Mutating a nanobody against a Bacillales HTH domain-containing protein

The surface this nanobody covered on its target, an HTH domain-containing protein from Bacillales, was made of two helical stretches, a short strand and neighbouring loops, with a mix of hydrophobic and charged side chains. All structures and binding effects here came from computation, not experiment.

Target sequence: MSKNIYNEFQIKELEKNPNVLSASERSISYSPEFKLKAVTDYKNGKAPSQIFIEQGFDLDMIGKKQPQRCLKRWRDFIRKVWRGRFSYGT

Starting nanobody: QVQLQESGGGLVQAGGSLRLSCAASGRTSSIFLVGWFRQAPGKEREFVATIVVRTGSAYYTDSVKGRFTISRDNAKNTVYLQMNSLKPDDTAVYYCAAALWDKRTRTLVRGSPYWGQGTQVTVSS

This is the structural model for those sequences.
């Protein structure tokens, strides 16, 4: 869940990004493909903020801490997919 | 909902190369992640490599980095594992696995991940 509150304009802009499945006032649902790429790039040494900027996200809009929070939550994503515990929380 | 068939295993001397193939049929458009796993006698199945189908991004376990390469031919619904500089410790049954994503429900397809039957790789001294 995002720490930001998003208005209707921001939700529409977020949903234009191919890495976003949907957005609401309190959350952004990212595609599984983006989560996997992000974790892979992170493990290869790329900073969370750079990962998001390269994929077209405006950090002022989504929150400057959002990339770090996402990568913290997603670190075990690959393992979870292969164990069948995959879901879209955030 | 998908069927996976591995091929390309066999016997090879240390230092040699093999290319494994994983051909998918069925509900292949829902596959978002393909992985290779291996299981040596008396050991647990272990992760080897995975590829994100849409983007081609790959991730490897440490023991195979620099020696193994996972790739995909989208037109053939086939994923490959190129194994170079093989060592006796690489001897195992190699399994292909596919994770399927249902965009409508935003969840894994029921029964995911799907597994192949495995192909034997034996590396001799």
């Amino acid at each position: 869940m995002s720490k930001n509150i998003y208005n209707e304009f921001q939700i529409k802009e977020l949903e234009k990004n191919p890495n976003v499945l949907s957005a609401s006032e309190r959350s952004i649902s990212y595609s599984p493909e983006f989560k996997l790429k992000a974790v892979t790039d992170y493990k290869n040494g790329k900073a969370p903020s750079q990962i998001f900027i390269e994929q077209g996200f405006d950090l002022d809009m989504i929150g400057k801490k959002q990339p770090q929070r996402c990568l913290k939550r997603w670190r075990d994503f690959i393992r979870k997919v292969w164990r069948g515990r995959f879901s879209y929380g955030t | 909902q998908v069927q996976l068939q591995e091929s390309g295993g066999g016997l090879v001397q240390a230092g040699g190369s093999l290319r494994l193939s994983c051909a998918a049929s069925g509900r292949t458009s829902s596959i978002f992640l393909v992985g290779w796993f291996r299981q040596a006698p008396g050991k647990e199945r272990e992760f080897v490599a995975t590829i994100v189908v849409r983007t081609g991004s790959a991730y490897y376990t440490d023991s195979v980095k620099g020696r193994f390469t996972i790739s995909r031919d989208n037109a053939k619904n086939t994923v490959y594992l190129q194994m170079n500089s093989l060592k006796p410790d690489d001897t195992a049954v190699y399994y292909c696995a596919a994770a399927l994503w249902d965009k409508r429900t935003r969840t894994l397809v029921r029964g995911s991940p799907y597994w192949g039957q495995g192909t034997q790789v034996t590396v001799s001294s």

Residues are numbered sequentially along each chain, not by an antibody scheme. Initially, target W82 met the binder's L33 in CDR1, F37 in the framework, and A97, A99 and P113 in CDR3. Binder F32 and V52 lay against the helix carrying target L36, while binder W101, R106 and L108 covered the target loop from G84 to Y88. Each round was compared with the reference, the best design so far, beginning with this one.

Round 1 tried S112R in CDR3, after which the binder was predicted to hold the target more loosely than the reference did. The serine had only grazed target G84. The arginine variant could not be placed reliably, so the contacts offered no explanation.

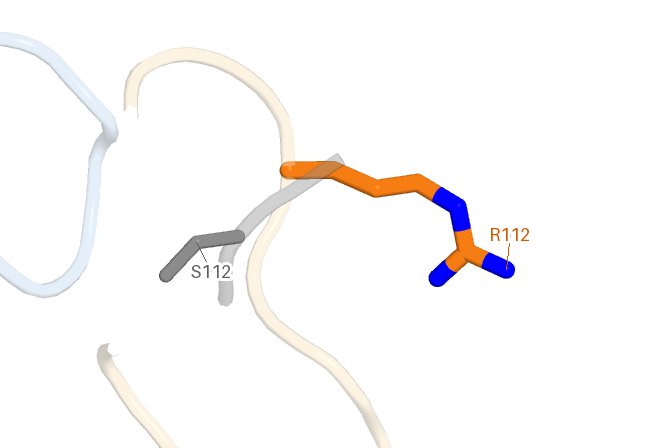
S112R laid onto the earlier pose, with the old side chain gray, the new one orange, and no target residue (otherwise blue) near enough to draw. Here and below, any dashes link polar atoms that lie close in one sampled model; the discussion ignores those that don't recur across predictions.

For S57G+W101Y in round 2, predicted binding stayed put. Tryptophan had touched target P32, F86 and Y88; tyrosine kept P32 and exchanged the other two for L21, perhaps an even trade. Binder R106 also left target Y88, and glycine gave up a marginal contact with target K37.

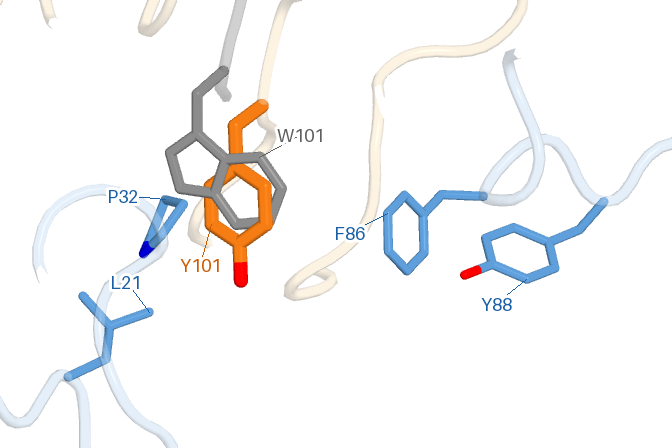
W101Y beside target L21, P32, F86 and Y88.

With L33F+R106K in round 3, the modelled association seemed to hold. Phenylalanine covered target L36, V81 and W82 as leucine had, though binder F32 lost target V81. Lysine stayed against target Y88 but lacked arginine's hydrogen bond to target S22.

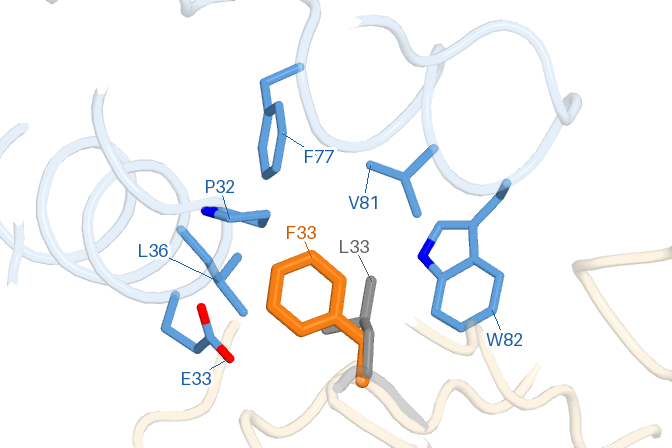
L33F among target residues including L36, V81 and W82.

After R54Y+L108S in round 4, the binder was predicted to grip more tightly, and this became the reference. Position 54, in CDR2, let go of target E33, while serine kept target F86 but not G84. Elsewhere in CDR2, T55 settled against target K37, and A58 gained a backbone hydrogen bond to target N44. Either mutation could have been responsible.

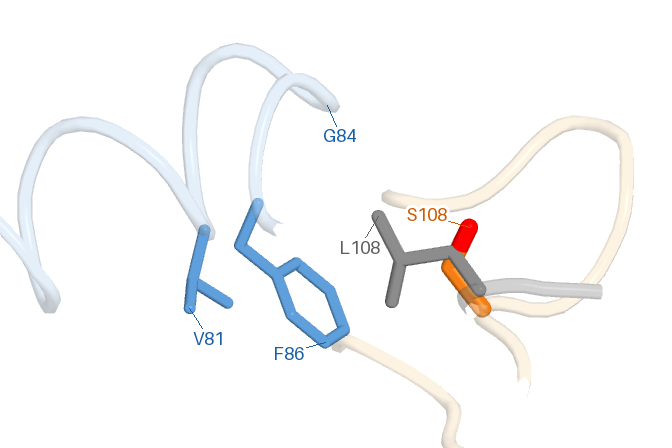
L108S beside target V81, G84 and F86.

Round 5 made the reversion Y54R, and computed binding was essentially unchanged. Tyrosine had no stable partner, and arginine merely brushed target N19 and E33. Since this variant differed from the start only by L108S, the serine probably accounted for the preceding gain. The reference kept Y54.

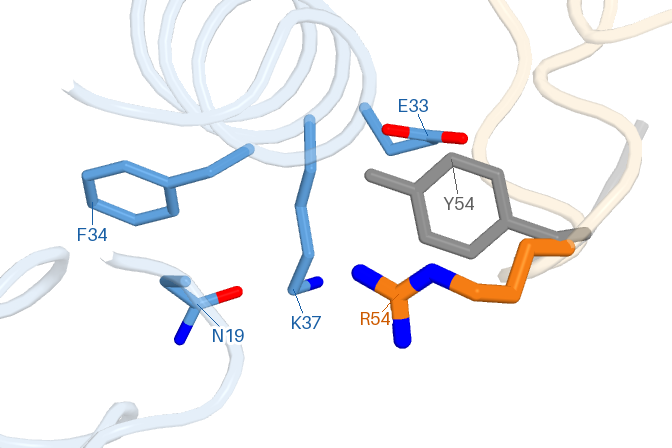
Y54R near target N19, E33, F34 and K37.

With G35L in round 6, the predicted association deteriorated sharply, leaving no dependable pose. This CDR1 glycine lay just within reach of target W82, so a leucine side chain may have taken space the indole ring needed.

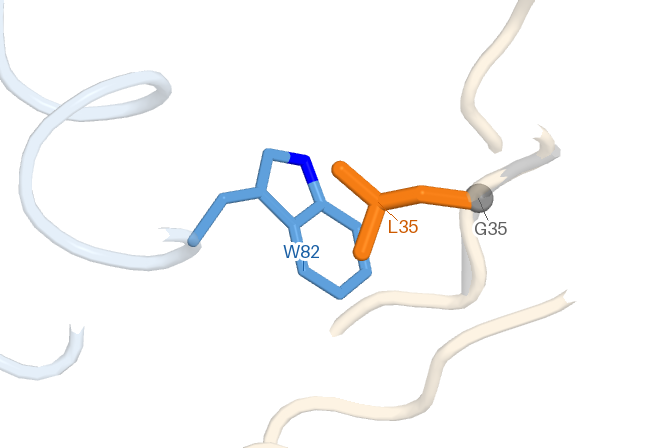
G35L laid onto the earlier pose, beside target W82.

After L100D in round 7, the binder was expected to hold on far more loosely, and its placement became uncertain. The CDR3 leucine had only skimmed target F86. It may have supported the binder's own loop in a way that a charged aspartate could not.

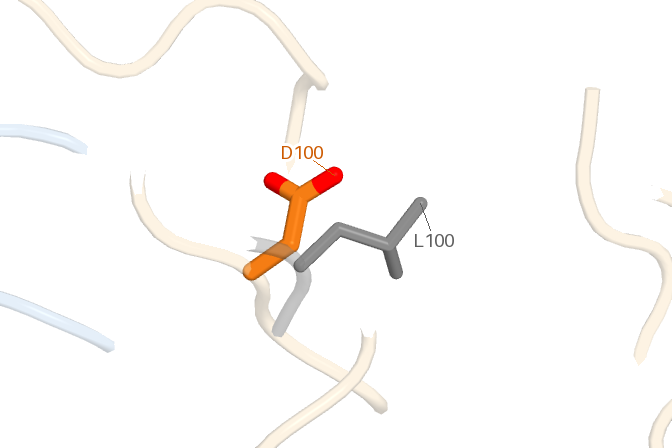
L100D laid onto the earlier pose, with no target residue close enough to draw.

For G35L+P113Q in round 8, predicted binding fell steeply. Both original residues bordered target W82, with the proline ring resting against it, and the variant had no reliable pose. G35L alone had already done comparable damage, so the glutamine's effect could not be separated.

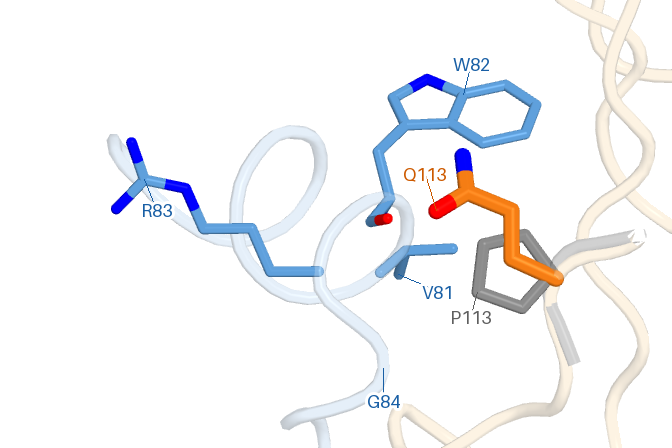
P113Q laid onto the earlier pose, near target V81, W82, R83 and G84.

With Y54S+R106P in round 9, the modelled association seemed to weaken. Arginine had leaned on target L21, whereas proline only grazed L21 and P32; serine scarcely reached target E33. The binder shifted, gaining target contacts through V52, S57 and Y59 but losing those T55 and A58 had acquired, along with F32's contact to target F86. Proline may have constrained CDR3 awkwardly.

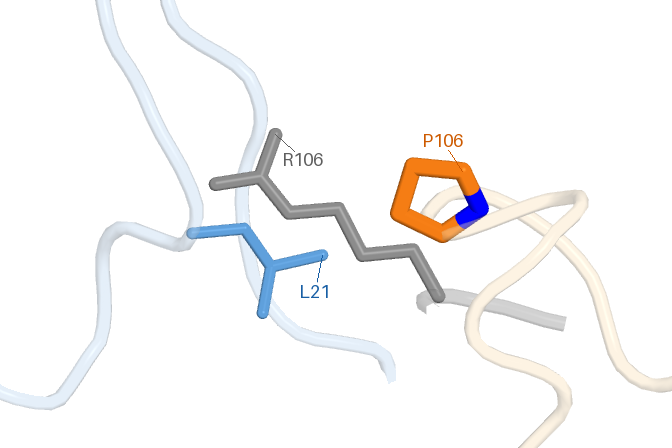
R106P beside target L21, with the old binder laid onto the new pose.

After Y54W+A98N in round 10, the predicted hold was much looser, with no trustworthy pose. Tyrosine had lacked a stable partner, while the CDR3 alanine sat at the edge of target W82. A larger, polar asparagine may have disturbed that region, although the new tryptophan could also have contributed.

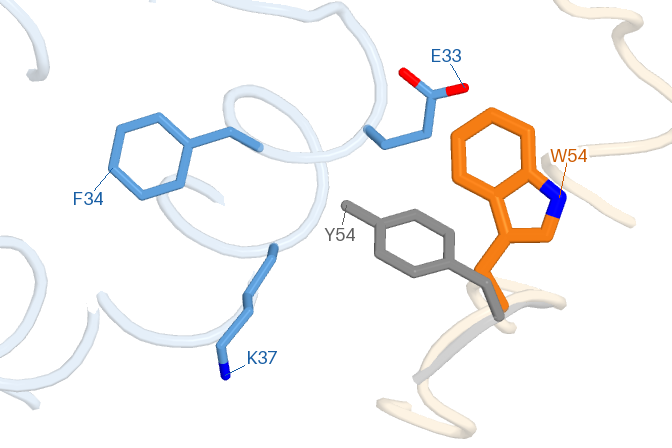
Y54W laid onto the earlier pose, near target E33, F34 and K37.

Round 11 introduced T50S in CDR2, and computed binding went up, making this the reference. Threonine and serine both touched target W82 only lightly. Binder S57 gained a hydrogen bond to target D41, while binder L33 lost target V81. Removing one methyl group may have let CDR2 settle differently.

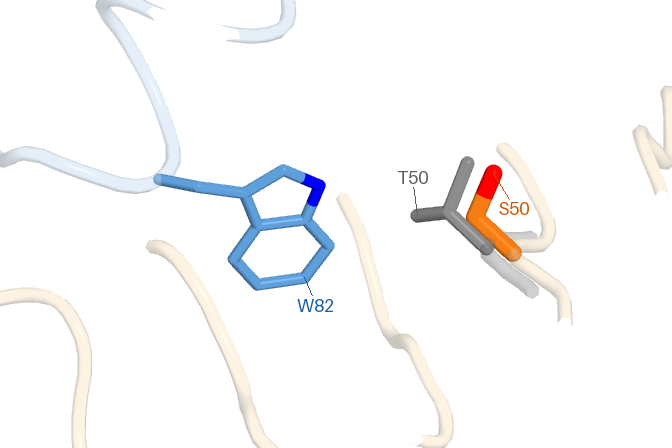
T50S beside target W82.

With Y54R+T55D in round 12, the modelled association seemed to improve, and both were carried forward. Where tyrosine had been idle, arginine lay against target E33 and formed a salt bridge with it. Aspartate gave up threonine's contact with target K37. Binder V52 moved from target L36 to E33, binder Y59 gained target L36 and T40, and binder F32 lost target L36 and F86. Y54R alone had been neutral earlier, so the bridge may have depended on the binder's D55 or S50.

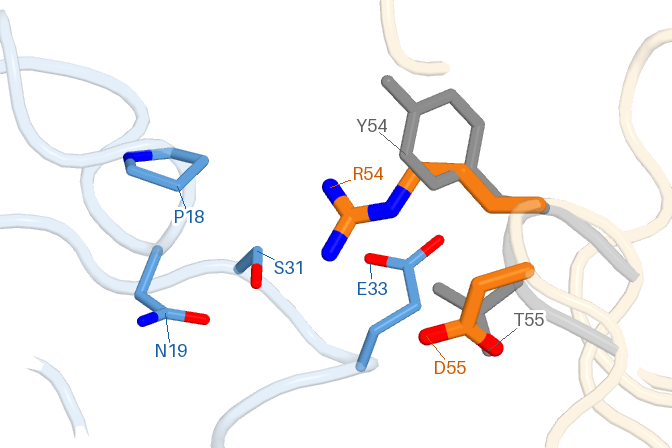
Y54R+T55D near target P18, N19, S31 and E33, with the old binder laid onto the new pose.

After L33W+T107I in round 13, the binder was predicted to hold less tightly. Tryptophan kept target L36 but exchanged W82 for I78, and isoleucine lost the CDR3 threonine's contact with target Y88. The pose shifted, perhaps because an indole was too bulky where leucine and phenylalanine had both fitted.

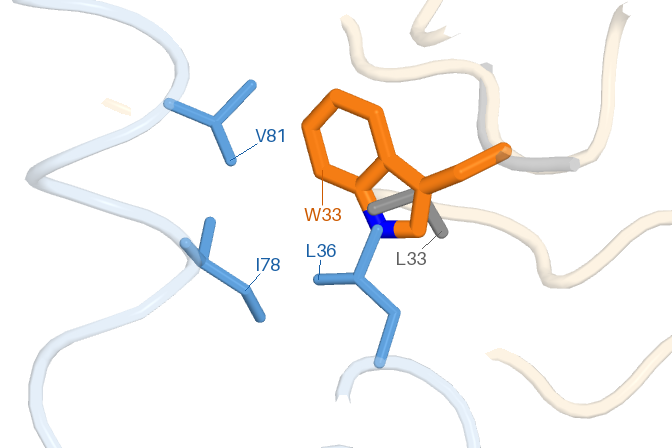
L33W near target L36, I78 and V81, with the old binder laid onto the new pose.

For W101Y+S108L in round 14, predicted binding stayed level. Tyrosine covered target L21 and P32 just as tryptophan had, while position 108 moved from target F86 to K80 and V81. In the shifted pose, binder F37, R54 and P113 reached target F86, the P18 backbone and R83, respectively. Those gains may have offset giving up the serine, which the reference retained.

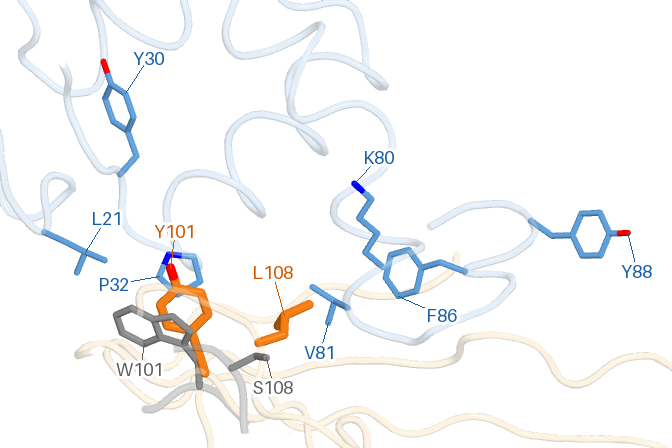
W101Y+S108L among target residues including L21, P32, K80, V81 and F86.

With A99W+R106F in round 15, the computed association worsened greatly, and no pose was convincing. Alanine had sat directly against target W82, where tryptophan probably lacked room. Phenylalanine also could not supply arginine's side-chain hydrogen bonding near target S22, so the blame could not be divided.

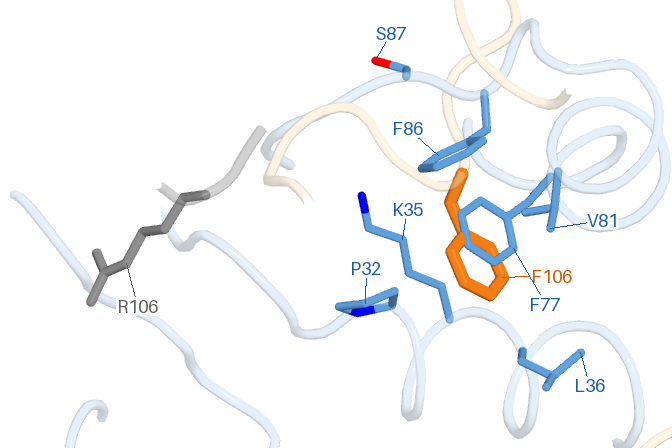
R106F laid onto the earlier pose, with target residues including P32, L36, V81 and F86.

After W101I in round 16, the modelled grip was looser. Isoleucine kept target P32 but lost L21, and binder R106 lost its hydrogen bond to target S22. Since tyrosine had twice been tolerated, a flat aromatic ring apparently suited this patch better than a branched aliphatic chain.

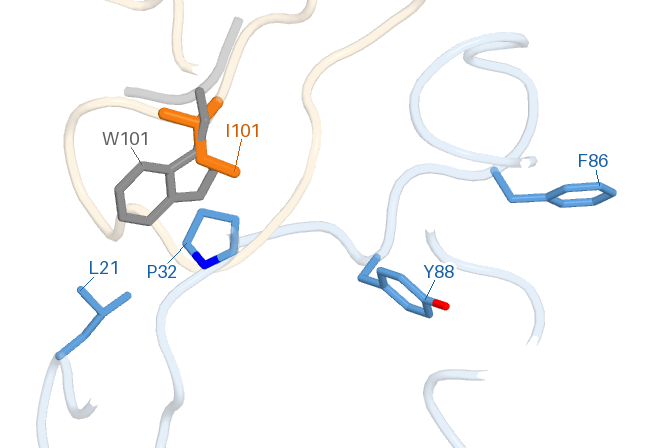
W101I beside target L21, P32, F86 and Y88.

Round 17 paired R106I+S108L, and predicted binding hardly moved. Position 106 exchanged target L21 and the S22 hydrogen bond for S29, and position 108 exchanged target F86 for V81. Binder W101 lost target L21, while binder R54 gained a hydrogen bond to the target's P18 backbone. Neither target L21 nor S22 appeared indispensable, then.

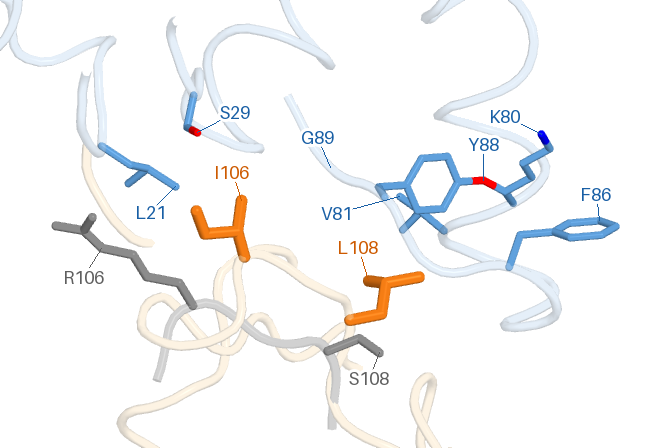
R106I+S108L among target residues including L21, S29, V81 and F86.

With S57G+A99V in round 18, the modelled association seemed to deteriorate. Position 57 had no lasting contact before or after. Valine kept target W82 and added V81, which binder F32 then lost. As S57G had been tolerated in another pairing, crowding by valine was the likelier cause.

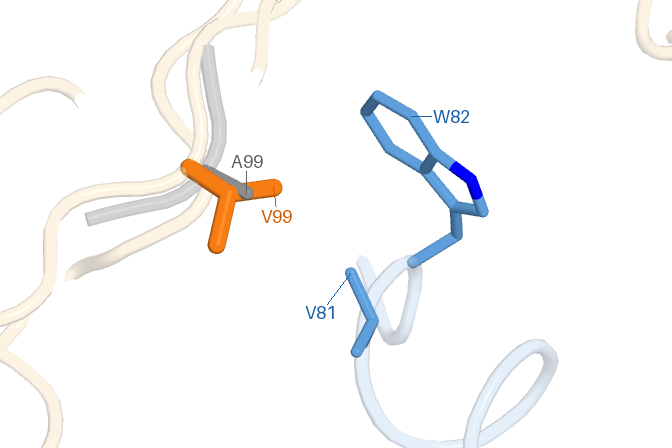
A99V beside target V81 and W82.

The best design was therefore that of round 12, carrying T50S+T55D+L108S with the original R54 restored. It was predicted to bind far better than the start, and its interface was modelled with confidence.

Final nanobody: QVQLQESGGGLVQAGGSLRLSCAASGRTSSIFLVGWFRQAPGKEREFVASIVVRDGSAYYTDSVKGRFTISRDNAKNTVYLQMNSLKPDDTAVYYCAAALWDKRTRTSVRGSPYWGQGTQVTVSS

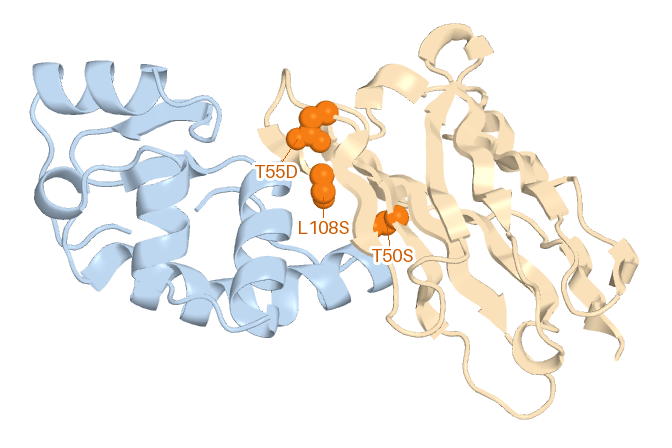
The final complex, with the target pale blue, the binder pale orange and side chains that differ from the start as orange spheres.

The predictions favored a binder that enclosed target W82 with L33, F37, A97, A99 and P113, and kept the residues at 35, 50, 98 and 99 small. Position 33 suited leucine or phenylalanine. Around that hydrophobic centre, they favored an aromatic ring at binder 101 against target P32, and arginine at binder 54, accompanied by D55, facing target E33. Serine at binder 108 appeared helpful, though leucine was tolerated in later pairings, and binder 106 accepted lysine or isoleucine alongside other changes.

The clearest things to avoid in the binder were leucine at 35, aspartate at 100, isoleucine at 101 and arginine at 112. Tryptophan at 33, larger residues at 98 or 99, and proline at 106 were also suspect, although each came with a second mutation. Above all, the predictions favored leaving room for target W82.